Designing a minibinder against deoxyribose-phosphate aldolase

Target, deoxyribose-phosphate aldolase from Amniota: MGCIISIKQAAWLLKAVTFIDLTTLSGDDTFSNIQRLCYKAKYPIREDLLKALNMHDKGITTAAVCVYPARVCDAVKALKAAGCSIPVASVATGFPAGQTHLKTRLEEIRLAVEDGATEIDVVINRTLVLTGQWEGRTGKKGLPHLKISTPC

Starting binder, the initial reference: HHHPDRPYLSLRITKHGDVIIIRVEPDDDDRDEELTPDDLEAVLSFGNGIRDVFGQPVVIFFVP

Backbone model:
């Protein structure tokens, strides 16, 4: 016997689902596994529960699916075949530790975006030494909300 | 959560038209962790790399 859920609690739970990136990060992921994930993202809540809440026709999905970069193409194909436009997110190489060369990580991000990812989640090791051009380090010009321009 | 002594910055990169947005996300730890000049350099170095890879302007936000 499950707990009795008020209408307010049910609405809050449904809203919370729409903020979820439904994720698989398994070393043995396959197209079939990705297809199953994408179907779950499109139909994240059992239809009998949606009908009980009178919301079965609201098109409730998760916010995104999240996969390793090598699986992005599979996720895009599966979501297109399912007739939905749920975004595909990916993680960069070295996740979760961030222990790979910057150039390799940047290339993997480029390829994931090329394959159709619209969001990339990455971590940066905080002990990283100077590797770039930082001309505005001396203060207010380096403030976080400022644009980064291409040096030439 | 989880592991409050993690030595990493979490970044979320999204493409919005012709602009790339990098969100530097807060640690779930307390708010007393300040970004160092070395952290800022790491983020900007990464942002320069992203700009170079995509040939698009990059805007960096530090999420409160």
């Amino acid at each position: 016997m499950g707990c009795i859920i008020s209408i307010k609690q049910a609405a809050w739970l449904l809203k919370a689902v729409t903020f979820i990136d439904l994720t698989t990060l398994s070393g043995d992921d396959t197209f079939s596994n990705i297809q199953r994930l994408c179907y779950k993202a499109k139909y994240p809540i059992r239809e009998d529960l949606l009908k009980a809440l009178n919301m079965h026709d609201k098109g409730i999905t998760t916010a995104a699916v999240c996969v390793y970069p090598a699986r992005v193409c599979d996720a895009v194909k599966a979501l297109k075949a399912a007739g939905c436009s749920i975004p595909v997110a990916s993680v960069a190489t070295g996740f979760p530790a961030g222990q790979t060369h910057l150039k390799t990580r940047l290339e993997e991000i480029r390829l994931a975006v090329e394959d159709g990812a619209t969001e990339i989640d990455v971590v940066i090791n905080r002990t990283l030494v100077l590797t770039g051009q930082w001309e505005g380090r001396t203060g207010k010009k380096g403030l976080p909300h400022l644009k980064i321009s291409t040096p030439c | 959560h989880h592991h409050p002594d993690r030595p990493y910055l979490s970044l979320r990169i999204t493409k919005h038209g012709d602009v790339i947005i990098i969100r530097v996300e807060p640690d779930d730890d307390d708010r007393d962790e300040e970004l160092t000049p070395d952290d800022l350099e790491a983020v900007l170095s990464f942002g320069n790399g992203i700009r170079d890879v995509f040939g698009q302007p990059v805007v960096i936000f530090f999420v409160p």

All structures and changes in binding here are predictions, not measurements.

Problem: Is I13L+T14I+K15F, in the binder's first strand, predicted to compromise binding relative to the reference?

Solution: No, it is a large improvement and becomes the reference. Leu13 keeps the backbone hydrogen bond to target Ile120 and also reaches Ile109. Where Lys15 only grazed target Val113 and Thr118, Phe15 rests against both and forms a backbone bond to Thr118. Ile14 loosens contact with target Glu119. Better nonpolar coverage and longer strand pairing probably help, though no substitution is tested alone.

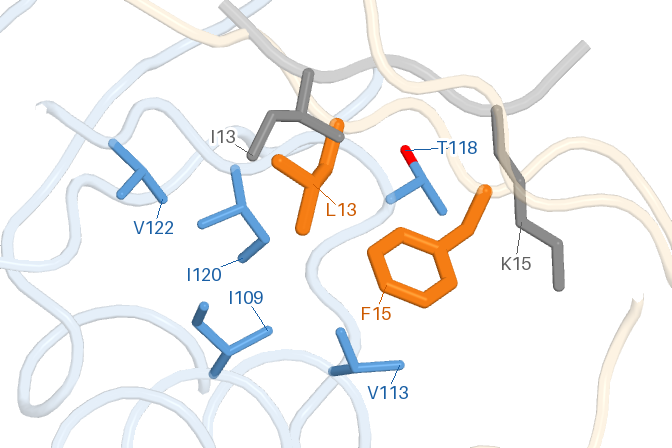
I13L and K15F near Ile109, Val113, Thr118 and Ile120, with old side chains gray, new ones orange and target residues blue. In every panel, a dashed line is a polar contact in that particular model; the description keeps to bonds found in a majority of the models.

Problem: Will P37F+F46I, in the binder's first helix, strengthen predicted binding?

Solution: No, it weakens it. Phe46 spans target Leu102, Ile109, Val122 and Ile124, whereas Ile46 retains only Ile124. Position 37 has no lasting target contact either way, so losing the broad ring is the likelier cause.

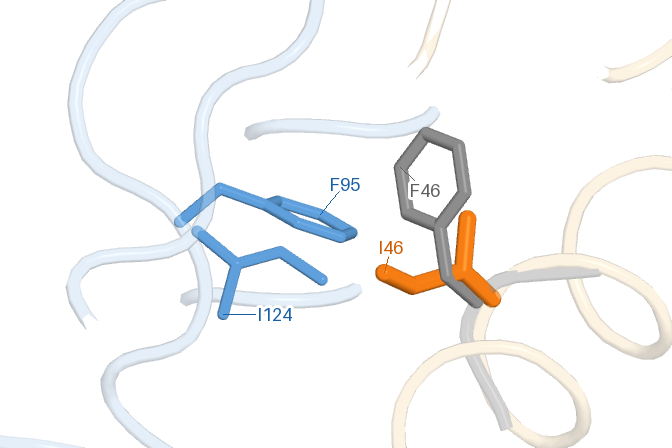
F46I with target Phe95 and Ile124.

Problem: Would S10I+L11Y+T36F change predicted binding?

Solution: Yes, it is far weaker, with no reliable placement of the binder. In the reference, Ser10 skims the target, loop residue Thr36 makes no steady contact, and Leu11 pairs with target Val122 and touches Ile124. Tyrosine may be too bulky there, although the other substitutions could contribute.

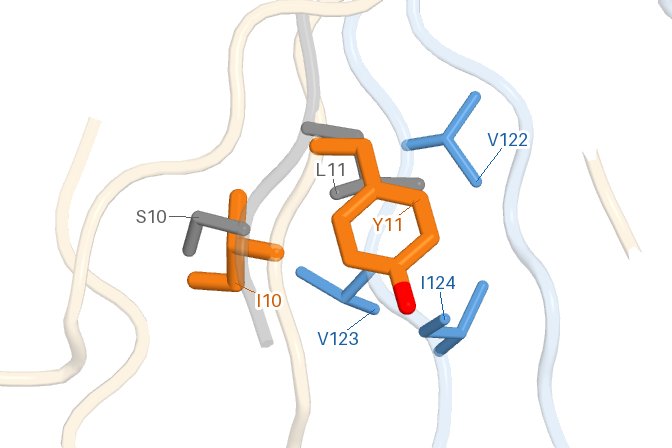
S10I and L11Y overlaid on the reference pose, beside target Val122, Val123 and Ile124.

Problem: Is L9R+L13P expected to compromise binding?

Solution: Yes, severely, and the model cannot settle on a complex. Leu9 and Leu13 make backbone bonds to target Ile124 and Ile120. Proline lacks the amide hydrogen used in strand pairing, and Arg9 would bring positive charge near target Arg126. Either could be responsible.

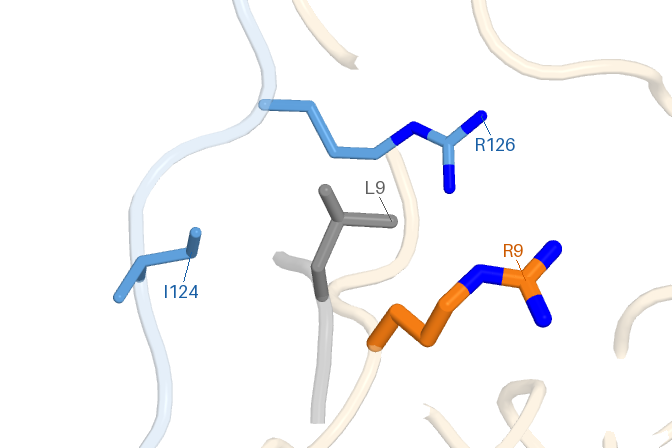
L9R overlaid on the reference pose, beside target Ile124 and Arg126.

Problem: Will L11R+R12Y+T36F let the binder engage the target more strongly in the model?

Solution: No, far less strongly, and its position becomes uncertain. Tyrosine cannot replace Arg12's salt bridges to target Asp21 and Asp121, while Arg11 would put a long, charged side chain beside nonpolar Ile124. Both are plausible causes, and T36F cannot be excluded.

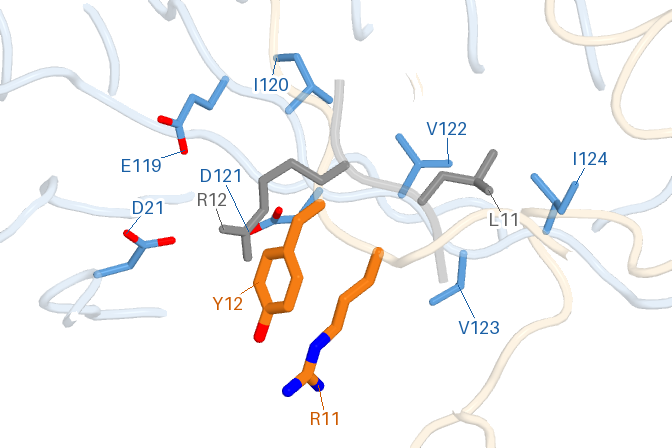
L11R and R12Y overlaid on the reference pose, near target Asp21, Asp121 and Ile124.

Problem: Would L11A+G49A make any difference to computed binding?

Solution: Yes, it is stronger, and this mutant becomes the reference. Ala11 gives up contact with target Ile124 but keeps its backbone bond to Val122, which the binder's Leu13 now also touches. Ala49 meets target Leu106, which glycine hardly reached, and alanine generally stabilizes helices better. Either substitution may supply the gain, but position 11 evidently needs little bulk.

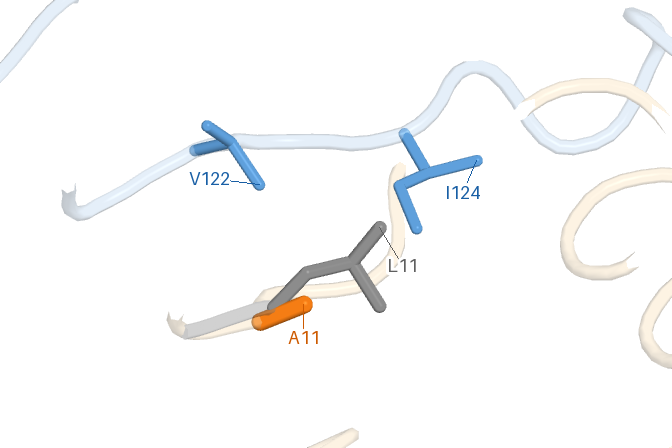
L11A with target Val122 and Ile124.

Problem: Does D5H+P7D, in the binder's opening loop, compromise predicted binding?

Solution: No, it roughly matches the reference, which stays. His5 gains a hydrogen bond to target Arg126, and Asp7 preserves proline's backbone bond to that residue. The added bond may be worth little in an exposed loop.

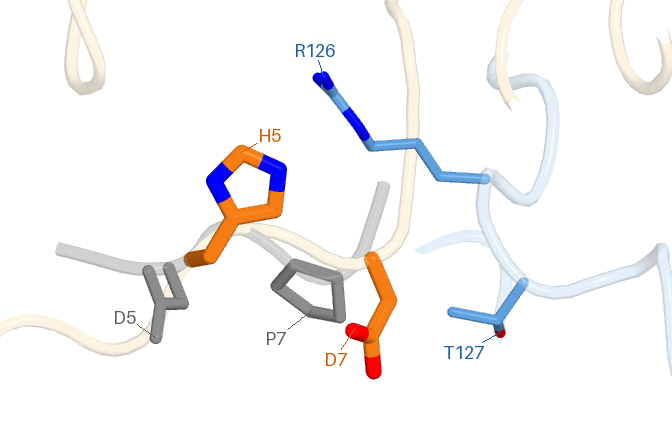
D5H and P7D near target Arg126 and Thr127.

Problem: Will D39E+E41L+R51E tighten modelled binding?

Solution: No, it is about as strong, so the reference is retained. Glu39 preserves the salt bridge to target Arg126. Leu41 still touches target Val129 but loses the bridge to Arg137, suggesting that this bridge is dispensable. Glu51 merely brushes the target, where Arg51 had no steady contact.

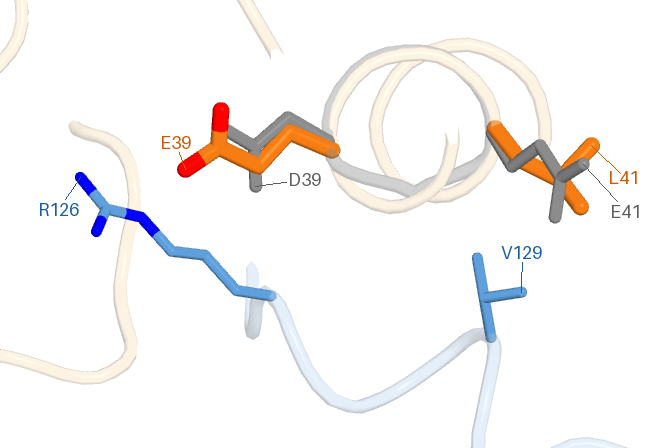
D39E and E41L with target Arg126 and Val129.

Problem: Would L9M+S45A alter predicted binding?

Solution: Essentially no, and neither substitution is kept. Met9, flexible and nonpolar, retains leucine's backbone bond to target Ile124 and adds side-chain contact there. Ala45 meets target Trp134, where serine only skimmed Leu128 and Gln133. These additions bring no clear net benefit.

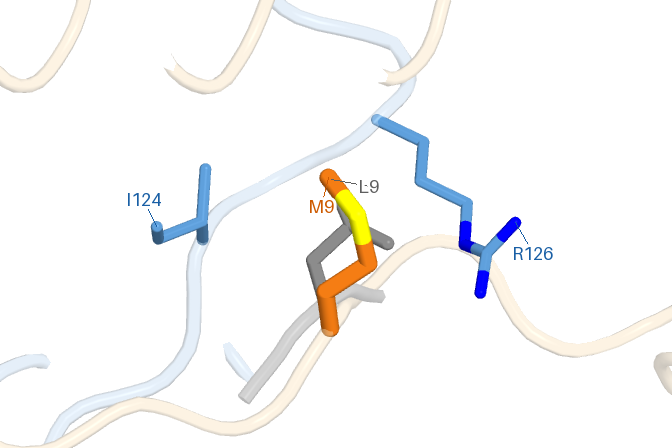
L9M beside target Ile124 and Arg126.

Problem: Is S45D+F62N predicted to compromise binding?

Solution: No, it about equals the reference, which stands. Asp45 loses serine's faint contacts, and Asn62, in the binder's third strand, only grazes the target Ile148 that phenylalanine lay against. Neither side chain appears essential here.

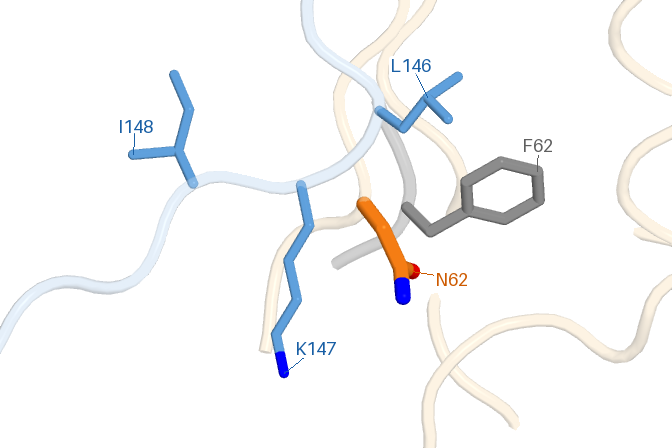
F62N near target Leu146, Lys147 and Ile148.

Problem: Will R12H+E41W give stronger computed engagement?

Solution: No, it is weaker. Arg12 forms salt bridges with target Asp21, Glu119 and Asp121, while the shorter, mostly neutral histidine offers hydrogen bonds to Glu119 and Asp121 only. Trp41 loses the bridge to target Arg137, but so did Leu41 without evident cost, which points toward position 12.

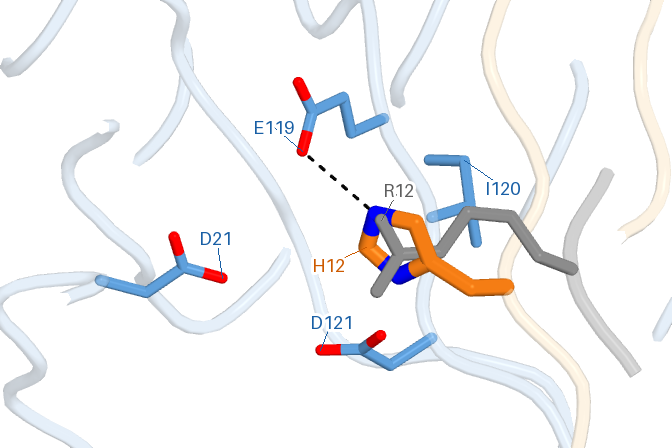
R12H among target Asp21, Glu119 and Asp121.

Problem: Would F15Y+A42E leave predicted binding any different?

Solution: Yes, it is much weaker, and the binder shifts. Tyr15 preserves phenylalanine's contacts with target Val113 and Thr118. Glu42 loses alanine's contact with target Arg126 and only brushes Ile124, Asn125 and Thr127. A carboxylate may fit poorly in this partly nonpolar spot, though the tyrosine hydroxyl could also matter.

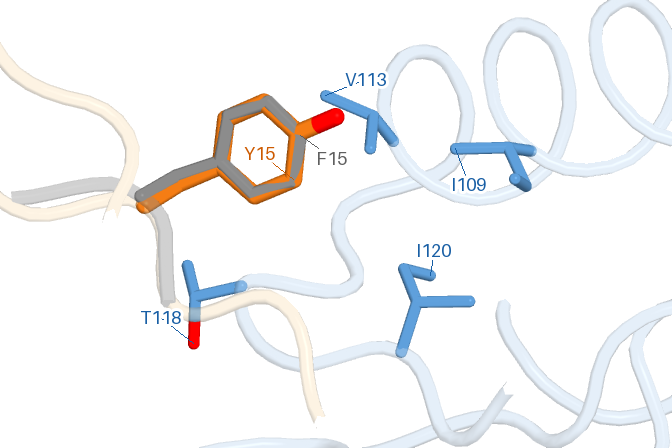
F15Y near target Ile109, Val113, Thr118 and Ile120.

Problem: Does A49E+F62H compromise binding in the model?

Solution: No, it is comparable, and the reference is unchanged. Glu49 keeps contact with target Leu106 and adds Leu102, perhaps through its methylene groups. His62 loses target Ile148, again suggesting that Phe62 is replaceable.

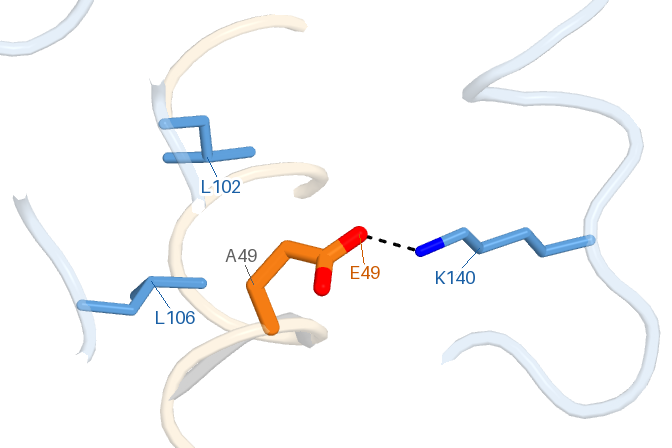
A49E with target Leu102, Leu106 and Lys140.

Problem: Will R12I+I14M+F54E strengthen predicted binding?

Solution: No, it is far weaker, with no dependable binding arrangement. Ile12 removes the charge facing the target's acidic cluster, and Glu54 replaces a helix ring lying across target Ile109, Arg110 and Val113. Either loss seems more serious than exchanging Ile14, beside target Glu119, for methionine.

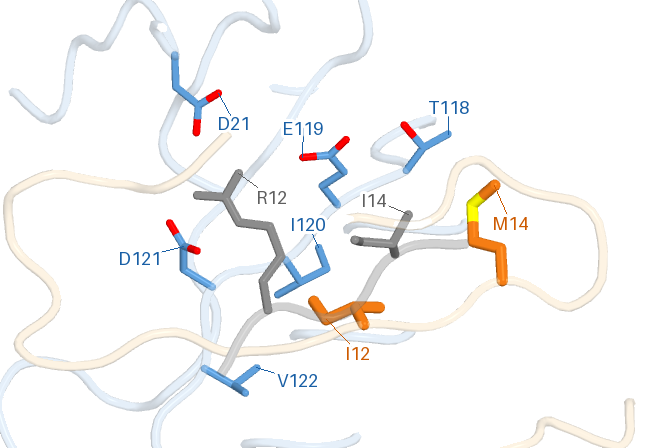
R12I and I14M overlaid on the reference pose, near target Asp21, Glu119 and Asp121.

Problem: Would Y8R+L40M+F54W affect modelled binding?

Solution: Yes, it is weaker, and the binder sits differently. Arg8 keeps target Val123 but loses Ala97, Trp54 loses target Val113, and position 40 remains without steady contact. The binder's Pro7 also loses its backbone bond to target Arg126. The larger ring or the new charge may disturb the fit.

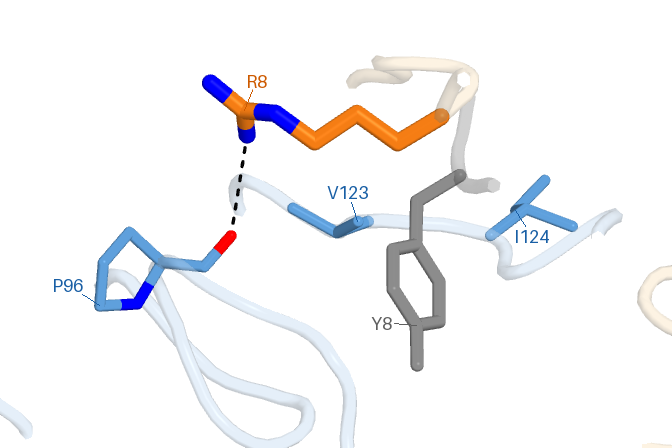
Y8R near target Pro96, Val123 and Ile124.

Problem: Is D5H+A42L expected to compromise binding?

Solution: No, it is an improvement and becomes the reference. Ala42 touched only target Arg126, whereas Leu42 also reaches nonpolar Ile124 and Val129. Nearby, the binder's Ser45 gains a hydrogen bond to the backbone of target Glu135. His5 makes no lasting contact, so leucine filling this patch is the likelier explanation.

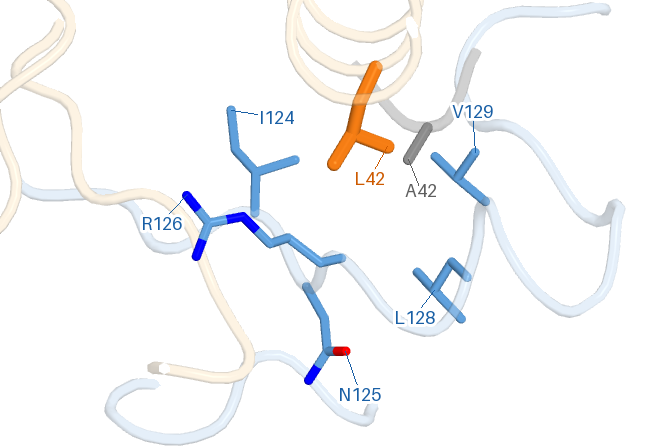
A42L with target Ile124, Arg126 and Val129.

Problem: Will L13Y+I14A+R51Y let the binder engage more strongly in the prediction?

Solution: No, much less strongly. Tyr13 keeps its backbone bond but loses leucine's side-chain contacts with target Ile109 and Ile120, perhaps because it is too large. Ala14 still touches target Glu119. Tyr51 meets target His145 but gives up the hydrogen bond that Arg51 makes to Gly142 in this reference, so the damage may be shared.

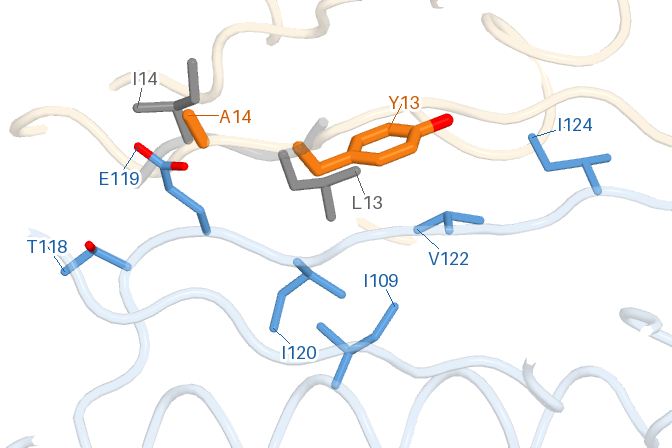
L13Y and I14A near target Ile109, Glu119, Ile120 and Val122.

The best design carries D5H+L11A+I13L+T14I+K15F+A42L+G49A. Its interface is modelled with confidence, and its predicted binding is far better than that of the start.

Final binder: HHHPHRPYLSARLIFHGDVIIIRVEPDDDDRDEELTPDDLELVLSFGNAIRDVFGQPVVIFFVP

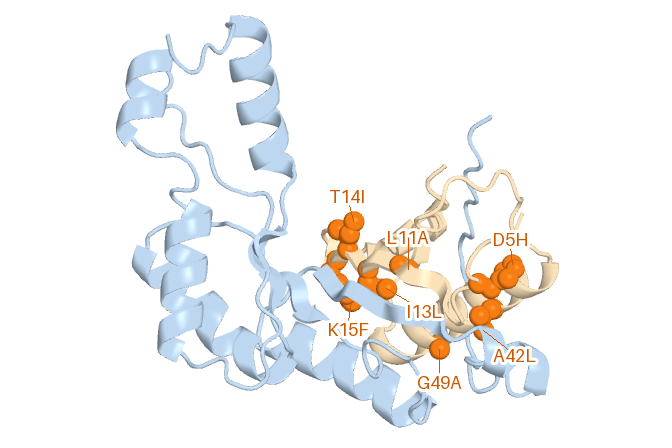
The final complex, with the target pale blue, the binder pale orange and side chains differing from the start as orange spheres.

The predictions favor a binder strand, running from Pro7 to Phe15, that pairs its backbone with target residues from Arg126 to Thr118. Along it, they favor a small residue at 11, arginine at 12 for target Asp21, Glu119 and Asp121, leucine at 13 for Ile109 and Ile120, and phenylalanine at 15 for Val113. On the binder's helix, they favor Leu42 against target Ile124 and Val129, with Phe46 and Phe54 covering the nonpolar surface around Ile109. Binder positions 45, 49 and 62 appear more forgiving.

As inferences from combined substitutions, the changes to avoid are bulky residues at 11, proline or tyrosine at 13, loss of positive charge at 12, glutamate at 42, and replacement of Phe46 or Phe54.